Researcher: The target is the Retrovirus-related Pol polyprotein from transposon, from Trichinella: MAAVYPLQRVGMDILGPLEKTPSGNRYVLVLTDYFTKWTAAFPLANMEASTVAKVLVEKYIAYFGAPDYLHSDQGRSFEASVVLEMCRLFGIKKT

The starting antibody Fv, numbered sequentially along each chain, is: VH: EVQLQQSGPVLVKPGASVKISCKASGYTFTSNNMHWVRQSNGKSLEWIGRIGPSNGRTSYKHNFKDKASLTVDKSSSTAYMELHSLTSEDSAVYYCARHSSSYWGQGTTLTVSS VL: QAVVTQESALTTSPGETVTLTCRSSTGAVADNYVANWVQEKPDHLFTGLIAGTSNRYPGVPARFSGSLIGDKAALTITGAQTEDEAIYFCALFTAFHAVFGGGTKLTVL

This is the structural model for those sequences.
Amino acid sequence: MAAVYPLQRVGMDILGPLEKTPSGNRYVLVLTDYFTKWTAAFPLANMEASTVAKVLVEKYIAYFGAPDYLHSDQGRSFEASVVLEMCRLFGIKKT
Amino acid sequence: EVQLQQSGPVLVKPGASVKISCKASGYTFTSNNMHWVRQSNGKSLEWIGRIGPSNGRTSYKHNFKDKASLTVDKSSSTAYMELHSLTSEDSAVYYCARHSSSYWGQGTTLTVSS
Amino acid sequence: QAVVTQESALTTSPGETVTLTCRSSTGAVADNYVANWVQEKPDHLFTGLIAGTSNRYPGVPARFSGSLIGDKAALTITGAQTEDEAIYFCALFTAFHAVFGGGTKLTVL
């Protein structure tokens, strides 16, 4: 599906496992805006939805804003879990 | 431990279709994306696409969108790539590779010859 | 569509430090891509070295390191060994696509 403006659709991918860093990270979160093609990468300790959500909020959303949609090859269950964890982090009650 | 075992070499005529398999073992098949790459006789590598094995979601390089079809069979931990409308320019060695890992399949040689 | 350029060939000697580079036609690697590095040895033996631009795969010797130098991704071999003679490919990834470079043939004499 095509994107027609920035932060409409952001793809995410997770690389790893890699050699553990001194900070304990073994994975890399890759985020790409489908419209701009801008790509950012962030270290992760694990592939859990809560870990991904924390990094996404603190390292990506804080600087660029929240995307309308997140897509990953991990599937819709994982995508939904990341969204729920983001809502928990912001104190947003899911309705 | 981790192994990616590909199907054997294939010789076909122009216009044919072929299906290459990649059987994974030694890890949880649905936890990693499977990538497909080809190497032409000029030693260049070309990324073809990838598939998420849990949901079947695919991404393709633009020029392979009509050439390749990626699928998985979760019950057999096997990824497949079907290649269509083959020409001699498609002759290459085709690899599956577990996403972000050091593990590649052994390669499948495809020869398209009249 | 991006074109990814690598040196076609480099020669080094055992014990020397050598740096291979990887450039994208579409802009700086740091802003547009994550770089992965793969080694090809004879009989089509492919081994992943670096992912996420700077992170080694488990078991890869510490002499291999990945970095960014200016607009390029770089693979540095610190203290090259004779068994490092190989072809080295970079792959520039986004969350949904990848593009490989043409490969660098490294000779160690």

Modeller: All structures and binding effects discussed here are predictions, not measurements.

Researcher: What does light asparagine 55 to threonine do? This CDR-L2 residue rests against target Leu18.

Modeller: It is predicted to be severely damaging, so the starting design remains the parent sequence. No reliable binding pose emerges. Threonine branches next to the backbone, which may suit this loop poorly.

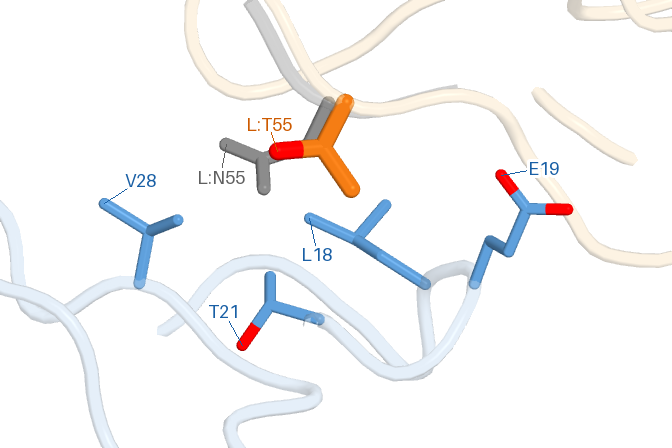
Light asparagine 55 (gray) to threonine (orange), with target Leu18, Glu19, Thr21 and Val28 (blue). Each close-up shows one of several predicted models, with close polar atoms joined by dashes; the text goes by what most predictions agree on, which may be fewer bonds.

Researcher: And light threonine 94 to asparagine, in CDR-L3, where threonine touches target Thr32?

Modeller: The modelled interaction gets stronger, and this candidate becomes the parent sequence. Asparagine contacts both Thr32 and Thr39 on the target's strands, and its short amide plausibly suits these polar neighbours. Elsewhere, light Phe93 meets target Leu15, while heavy Asn33 loses its hydrogen bond and packing with target Asp73.

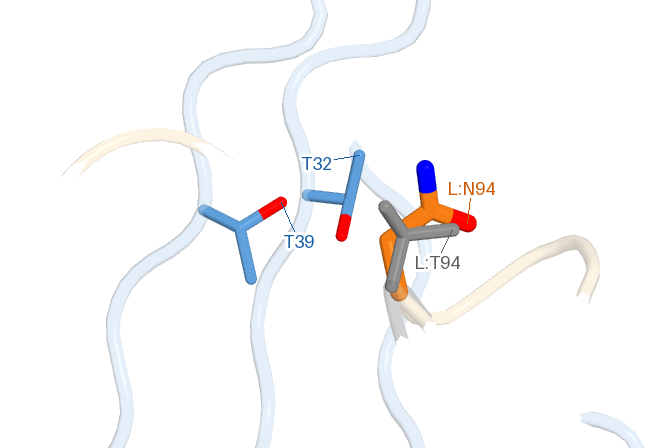
Light threonine 94 to asparagine, beside target Thr32 and Thr39.

Researcher: What about heavy glycine 52 to aspartate? This CDR-H2 glycine has no consistent target contact.

Modeller: The candidate is inferior by the score and is dropped. The aspartate only grazes target Asp73, probably bringing like charges together with nothing in return.

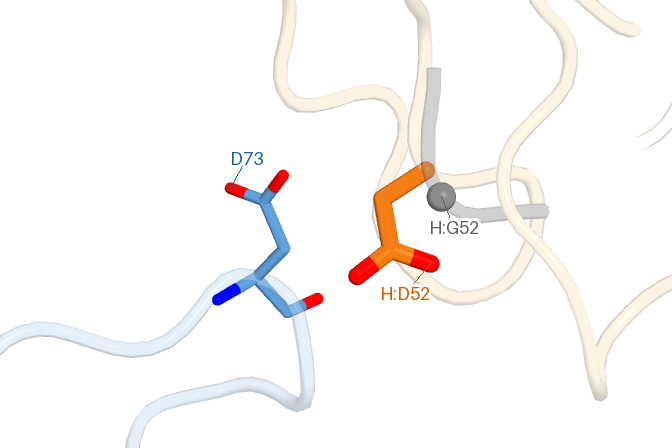
Heavy glycine 52 to aspartate, near target Asp73.

Researcher: Light Asn94 contacts target Thr32 and Thr39. How does asparagine 94 to glutamine fare?

Modeller: The modelled interaction gets much weaker, so asparagine stays. The antibody cannot be placed with confidence. Glutamine offers the same amide on a longer side chain, which suggests that reach matters here.

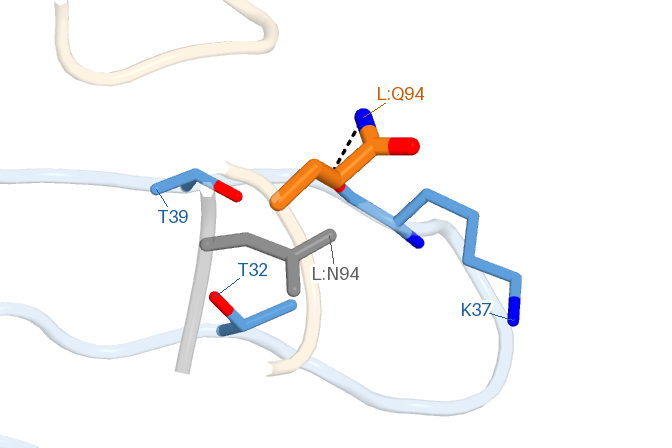
Light asparagine 94 to glutamine, with target Thr32, Lys37 and Thr39.

Researcher: In CDR-L2, light Arg56 meets target Glu19 through packing, a salt bridge and a hydrogen bond between backbones. What happens with arginine 56 to serine?

Modeller: It is predicted to be tolerated, with no clear change, and the parent sequence stands. Of those contacts only the backbone bond survives, while the backbone of heavy Ser31 gains a hydrogen bond to target Gln74. The salt bridge may be dispensable, or its loss may be offset.

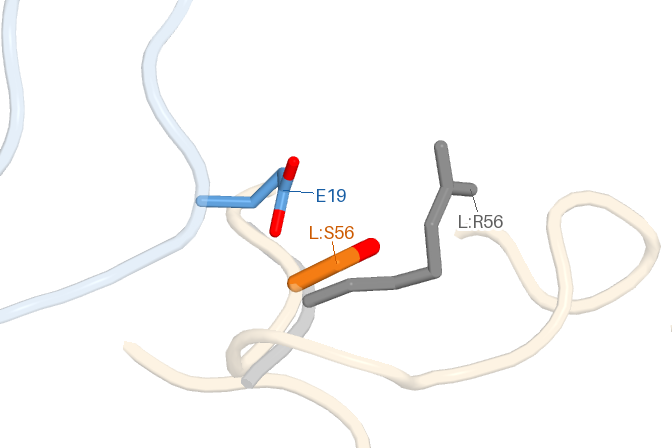
Light arginine 56 to serine, beside target Glu19.

Researcher: And light glycine 52 to arginine? This CDR-L2 glycine just brushes target Leu15 and Val28.

Modeller: That candidate is far inferior by the score, and glycine is retained. There is no dependable pose, probably because a long, charged side chain fits badly against this hydrophobic patch.

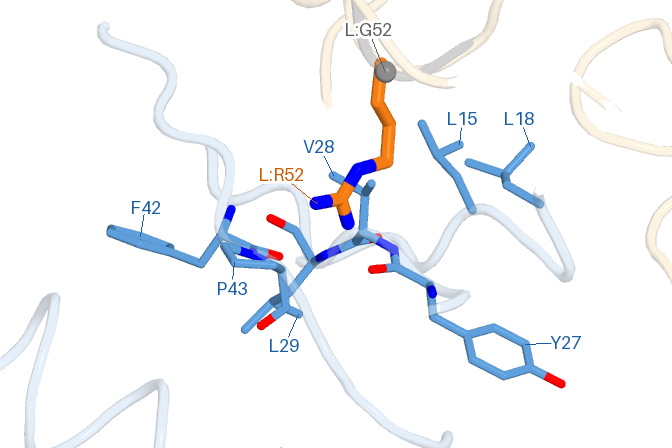
Light glycine 52 to arginine, superimposed on the parent's pose, near target Leu15, Leu18 and Val28.

Researcher: Heavy Asn33, in CDR-H1, now has only marginal contact with target Asp73. What does asparagine 33 to isoleucine give?

Modeller: The modelled interaction is about unchanged, and the edit is not kept. Isoleucine and heavy Arg57 both settle against target Asp73, and heavy Ser59 hydrogen-bonds to it, but light Asn94 loses target Thr39. These shifts may cancel out.

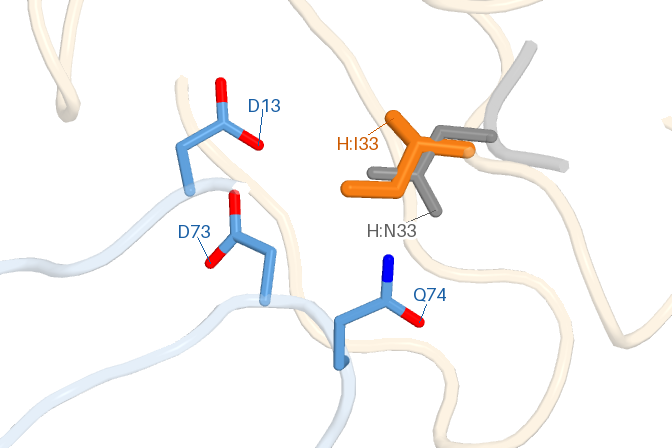
Heavy asparagine 33 to isoleucine, with target Asp13, Asp73 and Gln74.

Researcher: What about light alanine 51 to proline, at a framework position lying against target Leu18?

Modeller: It is predicted to be highly damaging, so alanine stays. No convincing complex forms in the prediction. Proline restricts the backbone and may distort the entry into CDR-L2, which also contacts that leucine.

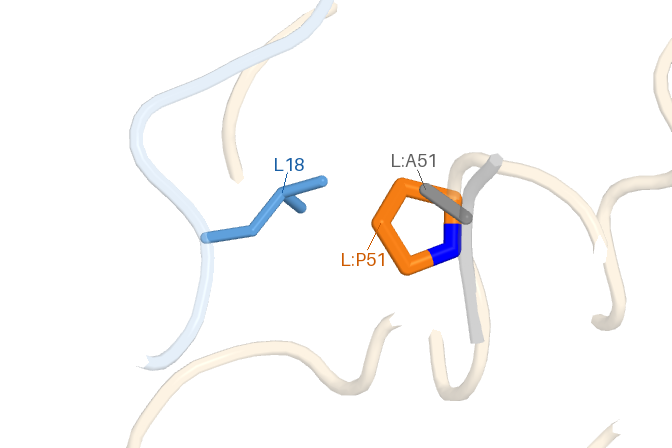
Light alanine 51 to proline, superimposed on the parent's pose, beside target Leu18.

Researcher: Heavy Arg50, in CDR-H2, forms a salt bridge with target Asp73. How does arginine 50 to aspartate do?

Modeller: The modelled interaction gets weaker, and arginine is kept. The new carboxylate lies close to target Asp73, so repulsion likely replaces attraction. Heavy Arg57 also loses its hydrogen bond to the backbone of target Ser72, although light Asp31 gains contact with target Trp38.

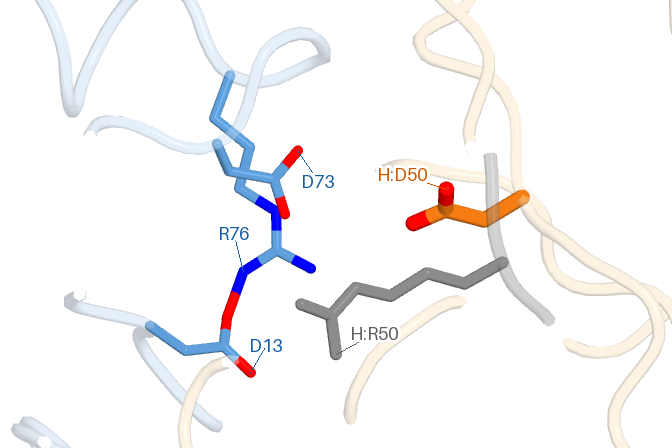
Heavy arginine 50 to aspartate, with target Asp13, Asp73 and Arg76.

Researcher: And light asparagine 94 to leucine, at the position touching target Thr32 and Thr39?

Modeller: By the score it is far inferior, so asparagine remains. The pose becomes uncertain. Leucine is roughly asparagine's shape but nonpolar. Since threonine and asparagine both support a pose and glutamine does not, the site seems to need a side chain both short and polar.

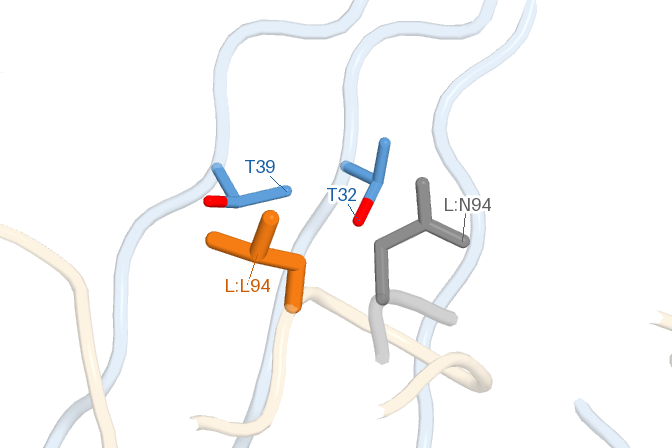
Light asparagine 94 to leucine, beside target Thr32 and Thr39.

Researcher: Light Ala95, in CDR-L3, sits against target Gly11 and Met12, and its backbone hydrogen-bonds to target Thr32. What comes of alanine 95 to arginine?

Modeller: The edit is predicted to be very damaging and is discarded. No trustworthy pose remains. Alanine probably lets the loop approach the target strand too closely to leave room for arginine.

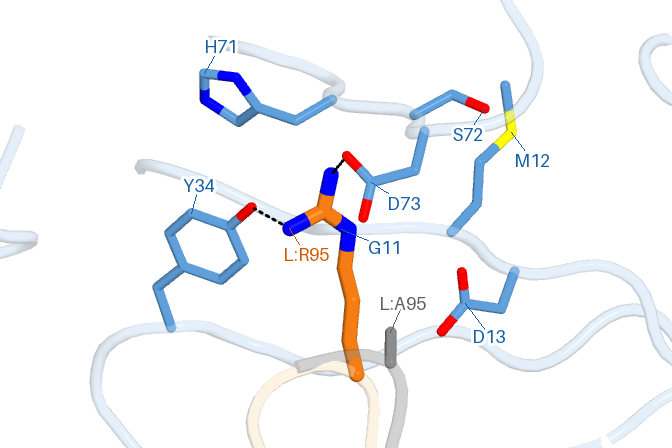
Light alanine 95 to arginine, with target residues including Gly11, Met12, Asp13 and Tyr34.

Researcher: In CDR-L1, the backbone of light Asn32 hydrogen-bonds to target Thr39. What about asparagine 32 to arginine?

Modeller: It is predicted to be advantageous and joins the parent sequence. The backbone bond persists, arginine lies against target Lys37, and light Asp31 gains contact with target Trp38. Arginine and lysine are both positive, so the benefit more likely comes from packing than from their charges.

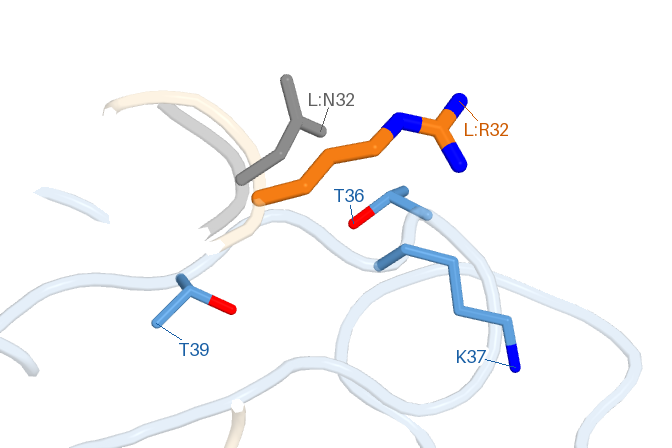
Light asparagine 32 to arginine, with target Thr36, Lys37 and Thr39.

Researcher: And heavy serine 100 to leucine? This CDR-H3 serine lightly touches target Leu15 and Gly16.

Modeller: The modelled interaction gets weaker, so serine stays. Leucine finds no lasting contact, although heavy Asn33 meets target Asp73 and heavy Ser54 hydrogen-bonds to the target backbone at Asp73 and Gln74. The bulkier side chain may not fit where serine sits.

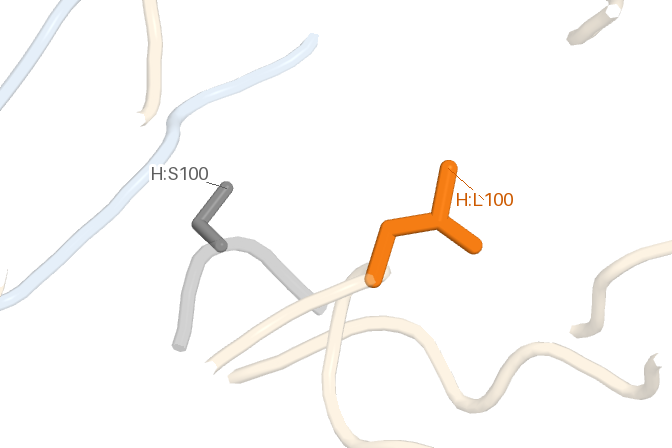
Heavy serine 100 to leucine, with the parent superimposed on the new pose and no target residue near enough to draw.

Researcher: What does light asparagine 55 to methionine do, where asparagine contacts target Leu18?

Modeller: It is about level by the score, leaving the parent sequence as it is. Methionine touches target Leu18, Thr21 and Arg26. Heavy Arg50 gains a salt bridge with target Asp13, and heavy Asn32 and Asn55 hydrogen-bond to the target backbone at Gly16 and Asp73, respectively. The contacts do not explain the lack of gain, but tolerance of methionine fits the idea that threonine's branching is the problem here.

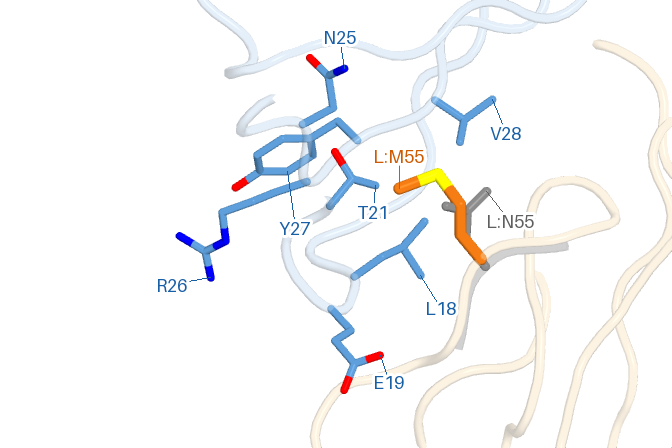
Light asparagine 55 to methionine, with target residues including Leu18, Thr21 and Arg26.

Researcher: Light Phe93, in CDR-L3, leans on target Leu15. How does phenylalanine 93 to arginine fare?

Modeller: This candidate is superior by the score and becomes the parent sequence. Arginine trades that hydrophobic contact for a salt bridge with target Asp13. Pairing with this acidic strand residue is apparently worth more than the ring's packing.

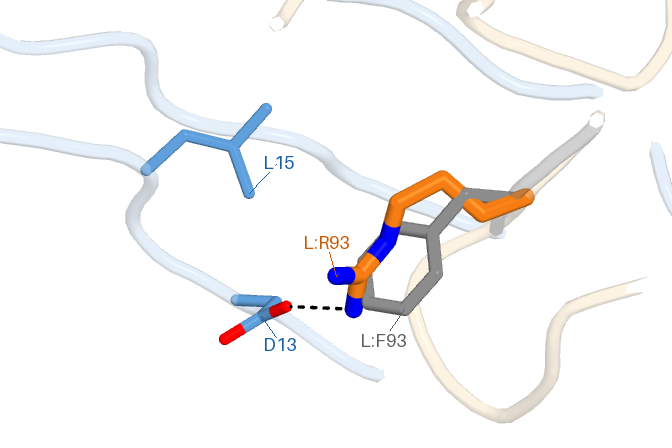
Light phenylalanine 93 to arginine, beside target Asp13 and Leu15.

Researcher: And light aspartate 31 to proline? This CDR-L1 aspartate rests on target Trp38 and shares a backbone hydrogen bond with target Thr39.

Modeller: The modelled interaction gets far weaker, and aspartate is retained. Both local contacts survive, but light Val34 loses target Val30 and light Ala51 loses target Leu18. Proline's rigidity may alter how the light chain sits on the target.

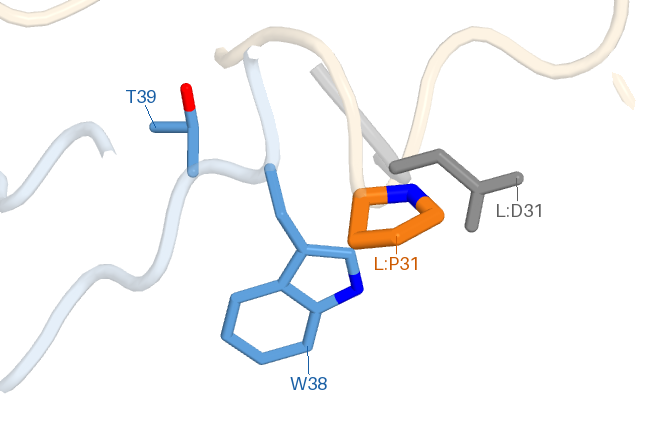
Light aspartate 31 to proline, with target Trp38 and Thr39.

Researcher: Which design is best overall?

Modeller: The one combining three light chain edits: threonine 94 to asparagine, asparagine 32 to arginine and phenylalanine 93 to arginine. It is far superior to the start by the score, with a confidently predicted interface. Its sequence is: VH: EVQLQQSGPVLVKPGASVKISCKASGYTFTSNNMHWVRQSNGKSLEWIGRIGPSNGRTSYKHNFKDKASLTVDKSSSTAYMELHSLTSEDSAVYYCARHSSSYWGQGTTLTVSS VL: QAVVTQESALTTSPGETVTLTCRSSTGAVADRYVANWVQEKPDHLFTGLIAGTSNRYPGVPARFSGSLIGDKAALTITGAQTEDEAIYFCALRNAFHAVFGGGTKLTVL

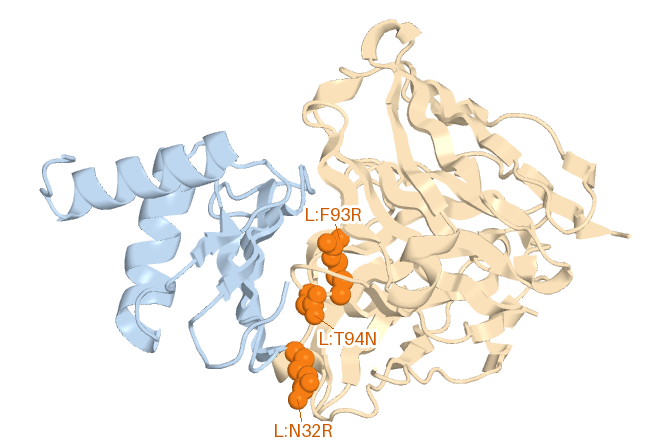
The final complex, with the target pale blue, the antibody pale orange and side chains that differ from the start as orange spheres.

Researcher: What does this target want from a binder?

Modeller: The predictions favor an interface carried largely by the light chain. On that chain, they prefer arginine at 93 to pair with target Asp13, short, polar asparagine at 94 against target Thr32, and arginine's long side chain at 32 beside target Lys37. Light Ala95 and Phe96 cover the area around target Gly11, while CDR-L1 holds target Thr39 through its backbone. Light Ala51, Asn55, Tyr57 and Pro58 surround target Leu18.

On the heavy chain, His99 hydrogen-bonds to target Asp13, Ser100 to the backbone of target Gly16, and Arg57 forms a salt bridge with target Glu79.

The predictions also favor keeping light 52, light 95 and heavy 100 small. They argue against aspartate at heavy 50 or 52 near target Asp73, proline at light 31 or 51, threonine at light 55, and longer or nonpolar replacements for light Asn94.